The binder, an antibody Fv, covers a patch of helices and connecting loops on a helix-turn-helix protein from Romboutsia. This surface is rich in lysine and asparagine, with several methionines and a loop glycine offering nonpolar contact. All structures and changes in binding described here are computed, and none is measured.

Target sequence: MGLRILKSKRALFGLTQVKVANMMGMNTKTYNLKENGRVDFSLEEVVKISKVLNLNIKEVNEIFLNLDIEN

Starting design: VH: QVQLVQSGAEVKKPGASVKVSCKASGYTFTYYGISWVRQAPGQGLEWMGWIGPLFGTTSYNQKLQGRVTMTTDTSTSTAYMELRSLRSDDTAVYYCARSSDESVGIFEYWGQGTLVTVSS VL: DIVMTQSPDSLAVSLGERATINCKSSQSLFDEDLNINDLTWYQQKPGQPPKLLIYWADTRASGVPDRFSGSGSGTDFTLTISSLQAEDVAVYYCQSDYDDPYTFGQGTKLEIK

Co-folded model of the target and the binder:
């Protein structure tokens, strides 16, 4: 669910999975598995990908955390 | 044009360390990982590891048993590979290679190679 | 680690004839999500770095002549040179791009008969 948002954000910036994997320092297959929800992102990886995709806290919550937080 | 220019040949004694540089140009350095691949005389290719320059994230070939360190300097677009505790079987040509747009593990551009000779 | 095994170790072919080099991986290189095989071919001439020839088992890299083609799937792959030229004398390597460590075959030396 939230990973569909992640995929959309990546595509919006014109970045392929390979480009993001390069920037993250991650194997292409590993990144694909994480983006498709087969393997979890670590917290360190969430921080890195947030910098790559310029995600704010609200977007991080929508994609990864799904916490019920009111403004 | 994408170019990878490596430092010159080195002669070392067993037990020493060597640090090879790879200066990249013609592309945005932080967008592509750098692998290091070596080739002993008359032998095949051995992948040593790679580094993602944006965060400095590395993955090393376990066969090197922690003797390798890869770093980057993004201000000079330069990757470095240091191999410690050199042995005679570390004599090889050392290449840096840039990943392709198609996969991290496809090596599209290669440096000219750096011969490292380890002899007593 | 994925073991890549090439055959033959060396090959002599007459100018203008077909050269065939085989590569076998110890496990499948097929990526079901992308419908590609993570198999790459390189050419290396004496004193030079490797040069990318074929990626995804069958896709020629930019600038590679049409006489080079790749085929195969899963664990069995083939590099074919349809009409050997003198400049094709080199060592050819297959490589797994499936996962790190990225491993190479032992190489196949191609010579003019």
């Amino acid at each position: 669910m939230g990973l569909r948002i992640l995929k959309s954000k990546r595509a919006l910036f014109g970045l392929t999975q390979v480009k993001v994997a390069n920037m993250m320092g991650m194997n292409t297959k590993t990144y694909n598995l994480k983006e498709n929800g087969r393997v979890d992102f670590s917290l360190e990886e969430v921080v890195k990908i947030s910098k790559v995709l310029n995600l704010n806290i609200k977007e991080v919550n929508e994609i990864f955390l799904n916490l019920d937080i009111e403004n | 044009q994408v170019q990878l220019v490596q430092s010159g040949a080195e002669v070392k004694k067993p037990g020493a360390s060597v640090k090879v540089s790879c200066k990249a140009s013609g592309y945005t350095f932080t967008y592509y990982g750098i692998s290091w691949v070596r080739q002993a005389p008359g032998q095949g290719l051995e992948w040593m590891g790679w580094i993602g320059p944006l965060f400095g994230t590395t993955s090393y070939n376990q066969k090197l048993q922690g003797r390798v360190t890869m770093t980057t300097d993004t201000s000079t677009s330069t990757a470095y590979m240091e191999l410690r505790s050199l042995r005679s079987d570390d004599t090889a040509v050392y290449y840096c290679a840039r990943s392709s747009d198609e996969s991290v593990g496809i090596f599209e551009y290669w440096g000219q190679g750096t011969l490292v000779t380890v002899s007593s | 680690d994925i073991v890549m095994t090439q055959s033959p170790d060396s090959l002599a072919v007459s100018l203008g004839e077909r050269a065939t080099i085989n590569c076998k991986s110890s496990q499948s290189l097929f990526d079901e999500d992308l419908n590609i095989n993570d198999l790459t071919w390189y050419q290396q001439k004496p004193g030079q770095p490797p040069k990318l020839l074929i990626y995804w088992a069958d896709t020629r890299a930019s600038g590679v002549p049409d006489r080079f083609s790749g085929s195969g799937s899963g664990t069995d792959f083939t590099l074919t040179i349809s009409s050997l030229q003198a400049e094709d004398v080199a060592v050819y390597y297959c490589q797994s791009d499936y996962d790190d460590p990225y491993t190479f075959g032992q190489g196949t030396k191609l010579e003019i008969k």

Numbering is sequential along each chain and follows no antibody scheme. Binder residues are marked VH or VL, and all others belong to the target. At the start, the VH loops cover the stretch from Lys19 to Thr28 and reach Lys48, Lys51 and Val52, while VL meets Asn27 and Lys29. Each variant is made from and compared with the incumbent, the best design so far.

The predicted affinity of the VH Leu54Ile/Phe55Trp/Thr57Ala variant comes out behind that of the starting design. VH Leu54 and VH Phe55 originally share Met23, and VH Thr57 hydrogen-bonds to Lys48 and the Met24 backbone. Alanine lacks the hydroxyl for such bonds, a possible cost, but the variant cannot be placed reliably on the target.

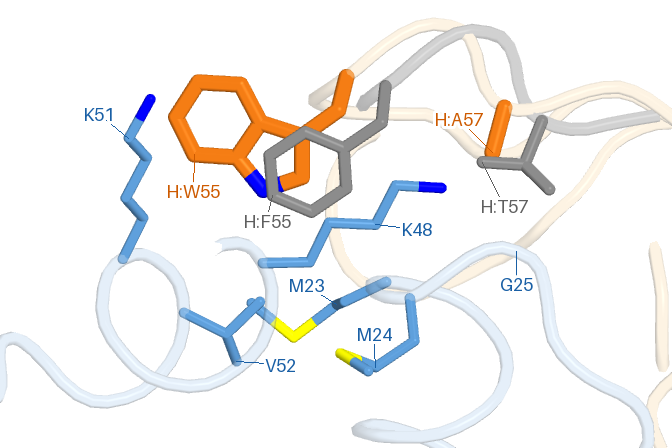
VH Phe55Trp/Thr57Ala near target Met23, Met24 and Lys48, with old side chains gray, new ones orange and target residues blue. Each close-up shows one of several predicted models, with close polar atoms joined by dashes; a bond that most other predictions lack is treated as absent in the text.

With VH Trp50Val/Ser100His and VL Asp33Ser, the Fv is predicted to bind more loosely. VH Trp50 lies against Gly25 and Met26, whereas the other two replaced residues only graze the target. Valine may be too small to cover that loop, although the new contacts are uncertain.

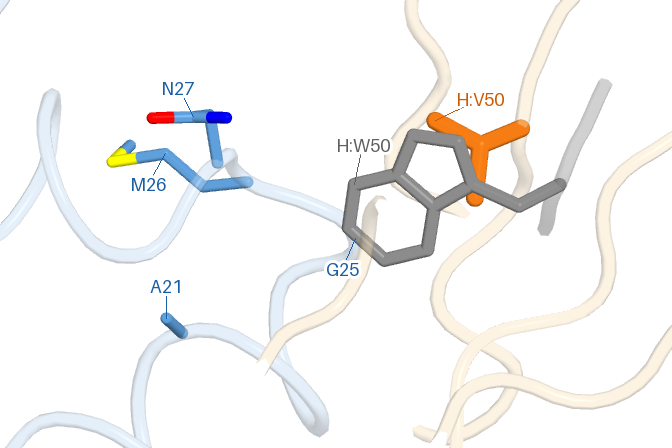
VH Trp50Val beside target Gly25 and Met26.

The likely effect of VH Gly33Ile/Trp50Tyr/Asp101Trp is weaker predicted binding. The backbone of VH Gly33 hydrogen-bonds to Asn22, and a branched side chain could obstruct so close an approach. With no dependable model, this cannot be separated from the smaller ring over Gly25 or the loss of an acid near Lys19.

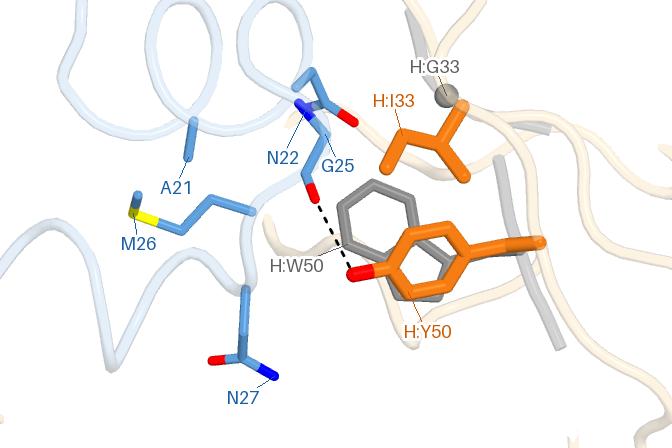
VH Gly33Ile/Trp50Tyr with target Asn22, Gly25 and Met26.

The net prediction for VH Tyr32Arg/Leu54Phe with VL Asp31Glu is poorer binding. Arginine brings a positive charge where tyrosine rested on Lys19, which may be repulsive. The other changes enlarge the residue on Met23 and lengthen an acid paired with Lys29, and the resulting arrangement is unresolved.

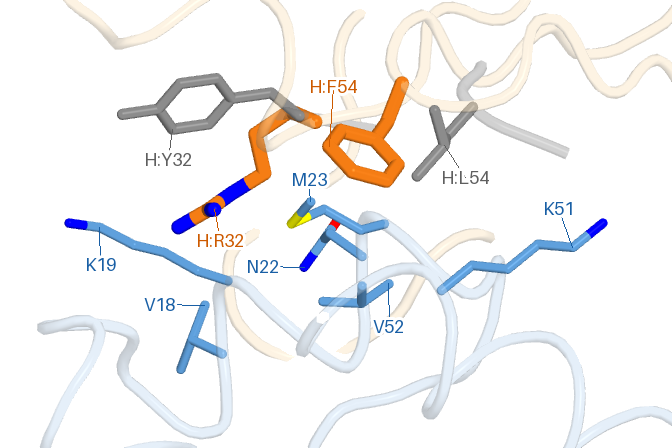
VH Tyr32Arg/Leu54Phe near target Lys19 and Met23.

In computed affinity, VH Gly33Arg with VL Asp31Glu/Tyr102Phe falls behind the incumbent, still the starting design. Phenylalanine lacks the hydroxyl that VL Tyr102 offers Asn27, arginine may crowd Asn22, and the salt bridge to Lys29 would need a new geometry. No trustworthy pose distinguishes these explanations.

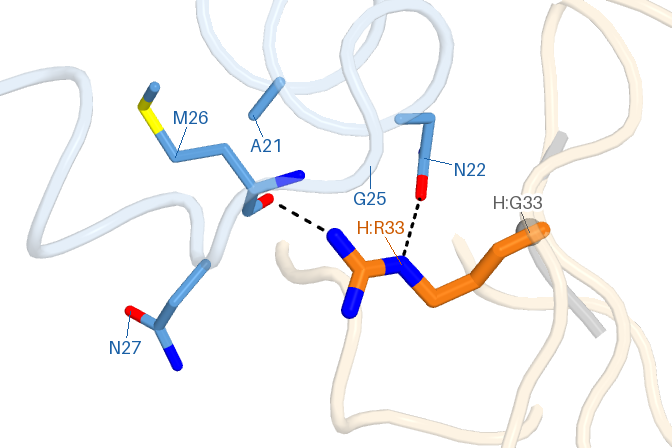
VH Gly33Arg beside target Ala21 and Asn22.

Carrying VH Tyr31Glu/Gly52Ala/Glu102Arg, the Fv is predicted to bind far more tightly, and it becomes the incumbent. The tyrosine lay against Lys19 and Met23; the glutamate gives up Met23 but keeps Lys19 and forms a salt bridge with it. VH Ala52 lightly brushes Asn22 through Gly25, and VH Arg102, like its predecessor, only grazes Val18. Elsewhere, VH Val104 gains contact with Asn27 and VL Leu34 with Asn32, while VH Phe55 leaves Met23. Charge pairing is a plausible contributor, though it is not tested alone.

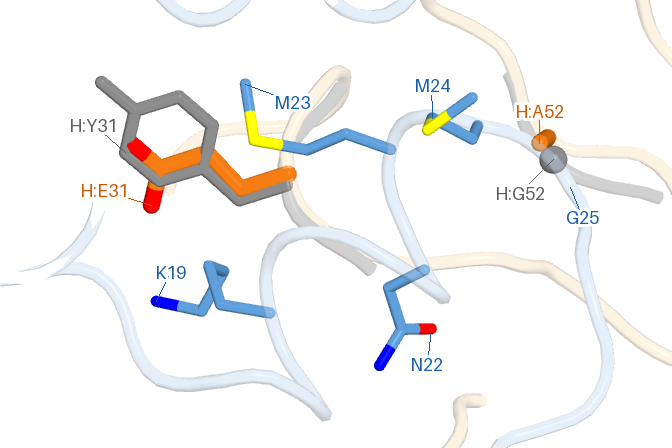
VH Tyr31Glu/Gly52Ala with target Lys19 and Asn22 through Gly25.

VH Glu31Met/Val104Gln is expected to make binding much weaker. Methionine cannot keep the salt bridge to Lys19. Glutamine puts a longer, polar chain where valine fits against Ala21, Asn22 and Asn27 and bonds through its backbone to Thr28. Either could matter, and the modelled complex is too uncertain to decide.

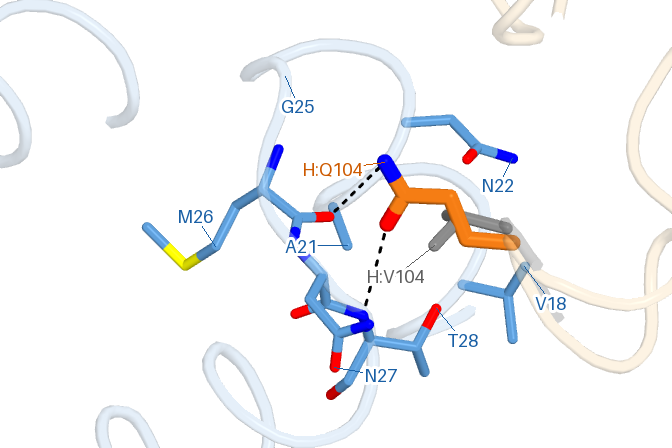
VH Val104Gln among target Ala21, Asn22, Asn27 and Thr28.

For VH Tyr32Arg/Ala52Val/Val104Leu, the computed result is much poorer binding. Arginine again replaces the ring on Lys19, and two compact residues near Asn22 grow. Repulsion and crowding are reasonable inferences, but no reliable placement supports them.

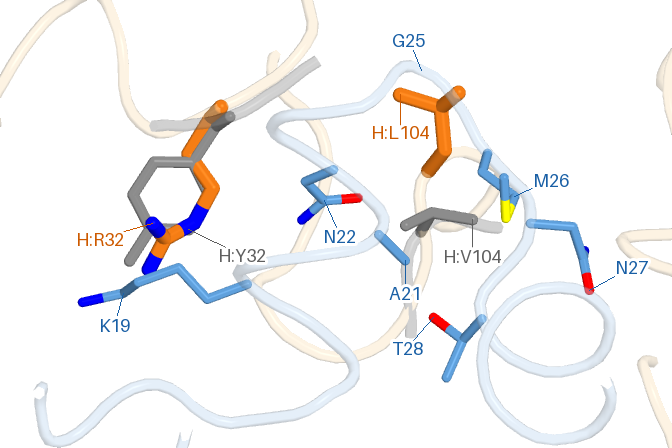
VH Tyr32Arg/Val104Leu near target Lys19, Ala21 and Asn22.

The modelled affinity of VL Asp33Tyr/Asp100Glu comes out ahead, and both changes are carried forward. VL Asp33, which in the incumbent forms a salt bridge with Arg38, gives way to a ring lying against Leu33 and Arg38. An aromatic face can suit both leucine and the flat end of arginine. VL Glu100 loses a faint contact with Asn27, and VH Thr57 loses its bond to Met24, so the contacts do not clearly explain the gain.

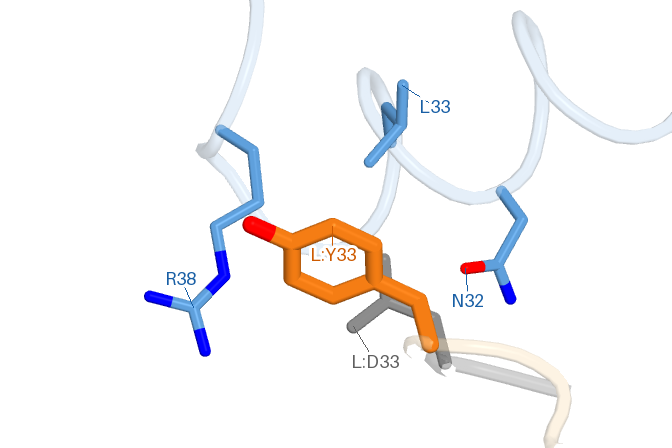
VL Asp33Tyr beside target Asn32, Leu33 and Arg38.

With VH Trp50Glu/Leu54Phe, predicted binding is far looser. A flexible acid replaces the broad ring that now covers Asn22, Gly25 and Met26, and the residue on Met23 grows. The new pose is doubtful, but lost coverage would also fit the earlier valine and tyrosine replacements of VH Trp50.

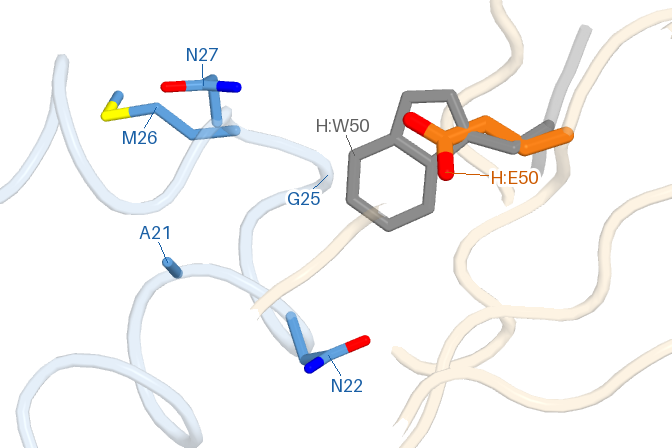
VH Trp50Glu with target Asn22, Gly25 and Met26.

The expected effect of VH Glu31Pro/Thr57Val/Ser100Leu is much weaker binding. Proline removes the charge facing Lys19, valine keeps threonine's shape without the hydroxyl for Lys48, and leucine adds bulk near Val18 and Asn22. Losing polar partners for the lysines may be responsible, though the variant has no well-defined position on the target.

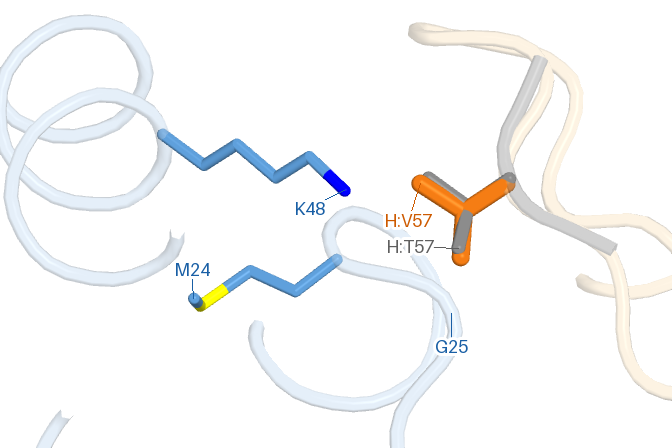
VH Thr57Val, laid onto the earlier design's pose, near target Met24, Gly25 and Lys48.

Overall, VH Ser99Asn with VL Asn37Gln/Tyr98Trp improves predicted binding and becomes the incumbent. The serine, bonded to Asn22 at the start, by now only skims it, and the longer asparagine restores a hydrogen bond. VL Trp98 touches Asn27 and Lys29 lightly where tyrosine rested on Lys29, and VL Gln37 makes no lasting contact. VL Asp38 also regains its salt bridge to Lys29, so the benefit may be partly indirect.

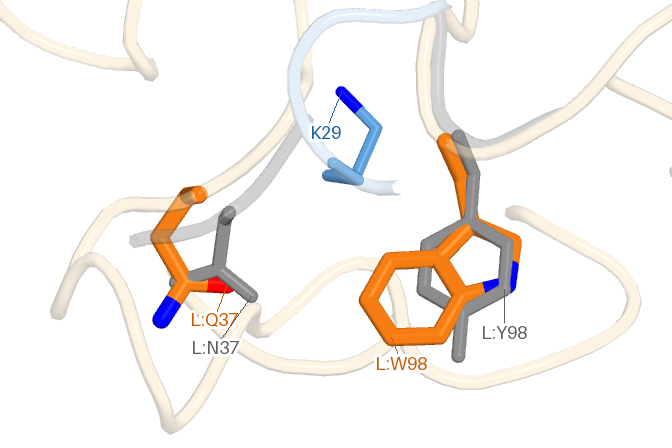
VL Asn37Gln/Tyr98Trp with target Lys29.

Set against the incumbent, VL Leu34Phe/Glu100Arg comes out far behind in predicted affinity. Phenylalanine keeps leucine's contact with Asn32 and adds Lys29, while arginine brushes Gly25 through Asn27. Other contacts form with Met23 and Asn27, but VH Ser103 loses a hydrogen bond to Thr28 and VH Val104 leaves Ala21. These losses, or added positive charge near a basic surface, may outweigh the gains.

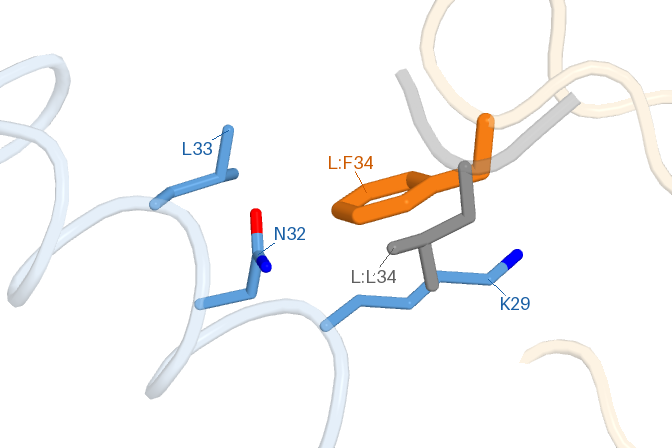
VL Leu34Phe near target Lys29 and Asn32, with the old binder laid onto the new pose.

An Fv bearing VH Asn99Lys/Ser103Thr and VL Asp38Glu is predicted to bind much more loosely. The hydrogen bonds from these positions to Asn22 and Thr28, and the salt bridge to Lys29, all fade to glancing contacts. A new backbone bond from VH Ser100 to Asn22 apparently does not compensate. Two of the changes are conservative, which suggests that reach and shape matter alongside chemical class.

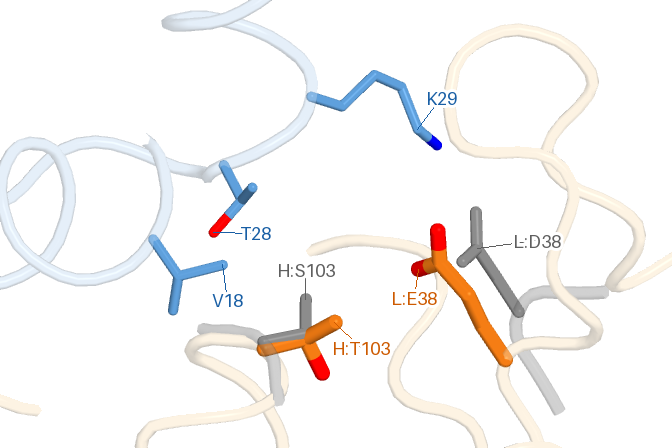
VH Ser103Thr and VL Asp38Glu with target Val18, Thr28 and Lys29.

VL Tyr33Asp/Trp98Tyr is expected to leave binding about the same, and the incumbent stays. Aspartate recovers the salt bridge to Arg38 while touching Leu33, and tyrosine rests on Lys29 and hydrogen-bonds to it. Both are starting residues, so either the two reversions offset each other or neither replaced ring is essential to the earlier gains.

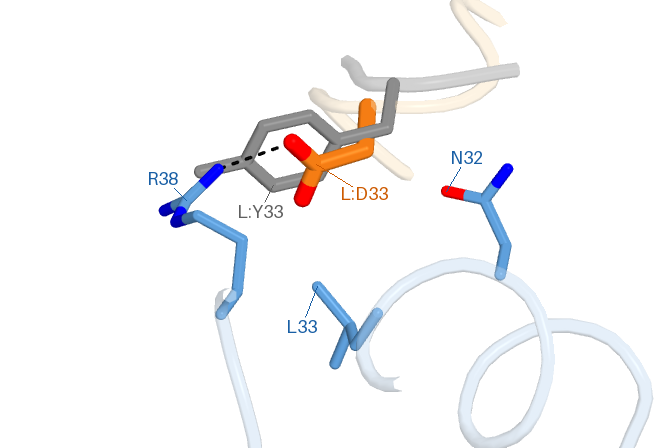
VL Tyr33Asp beside target Leu33 and Arg38.

The net prediction for VL Tyr33His/Leu34Thr is poorer binding. Histidine only grazes Leu33 and Arg38, where tyrosine sat closely, and threonine loses leucine's hold on Asn32. VL Asp31 also slips off Lys29. Smaller, more polar residues seem to cover this edge less well when introduced together.

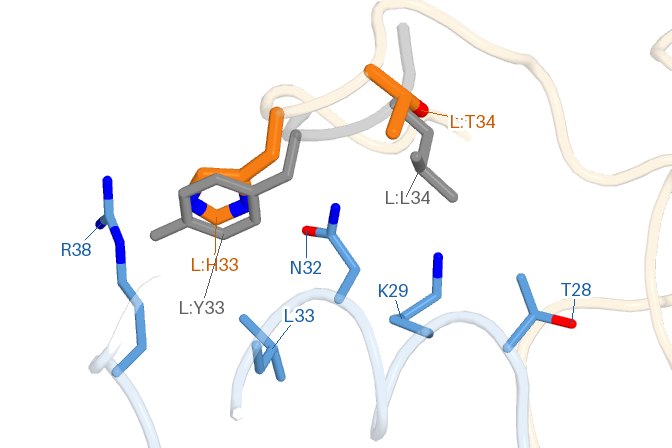
VL Tyr33His/Leu34Thr near target Lys29, Asn32, Leu33 and Arg38.

The computed affinity of VH Asn99Ser/Ile106Ser with VL Glu100Asp trails the incumbent's. VH Ser99 still bonds to Asn22, and the other two positions make no stable contact before or after. However, VH Trp50 loses contact with Asn22 and VH Ser103 its bond to Thr28, suggesting an indirect effect on loop shape.

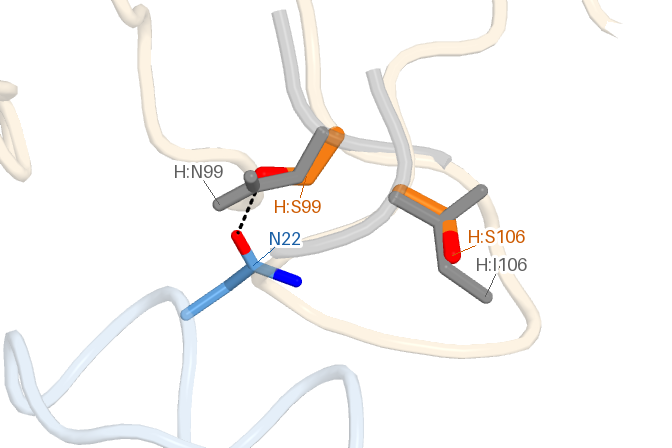
VH Asn99Ser/Ile106Ser with target Asn22.

The best design overall carries VH Tyr31Glu/Gly52Ala/Ser99Asn/Glu102Arg and VL Asp33Tyr/Asn37Gln/Tyr98Trp/Asp100Glu. Its interface is modelled with confidence, and it is predicted to bind far better than the starting design.

Final design: VH: QVQLVQSGAEVKKPGASVKVSCKASGYTFTEYGISWVRQAPGQGLEWMGWIAPLFGTTSYNQKLQGRVTMTTDTSTSTAYMELRSLRSDDTAVYYCARNSDRSVGIFEYWGQGTLVTVSS VL: DIVMTQSPDSLAVSLGERATINCKSSQSLFDEYLNIQDLTWYQQKPGQPPKLLIYWADTRASGVPDRFSGSGSGTDFTLTISSLQAEDVAVYYCQSDWDEPYTFGQGTKLEIK

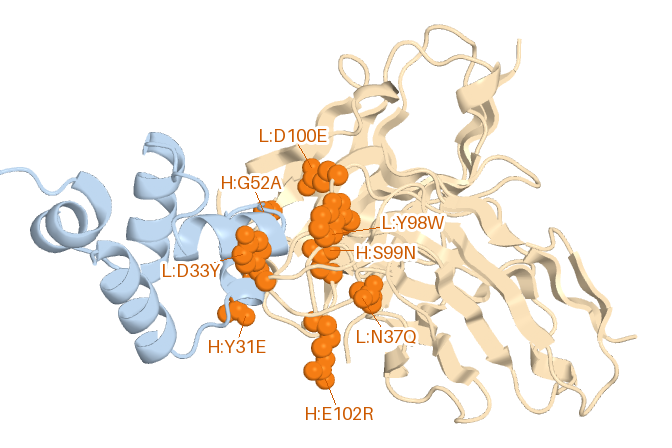
The final complex, with the target pale blue, the binder pale orange and side chains that differ from the start as orange spheres.

Against this target, the predictions favor acids facing lysines, with glutamate at VH 31 for Lys19 and aspartate at VL 31 and VL 38 for Lys29. Around Asn22 and the following loop, they favor glycine at VH 33, a broad tryptophan at VH 50, a small alanine at VH 52 and a compact valine at VH 104. Hydrogen bonds run from VH Asn99 to Asn22, VH Ser103 to Thr28, VH Thr57 to Lys48 and VL Tyr102 to Asn27. Nonpolar cover comes from VH Tyr32 on Lys19, VH Leu54 on Met23, VH Phe55 on the helix bearing Val52, and VL Leu34 on Asn32, while VL 33 appears to accept tyrosine or aspartate against Arg38. Because every variant combines changes, these individual preferences remain inferences. Taken together, the predictions argue against positive charge beside the target's lysines, added bulk at the close-fitting positions, removal of bonding hydroxyls and longer acids around Lys29.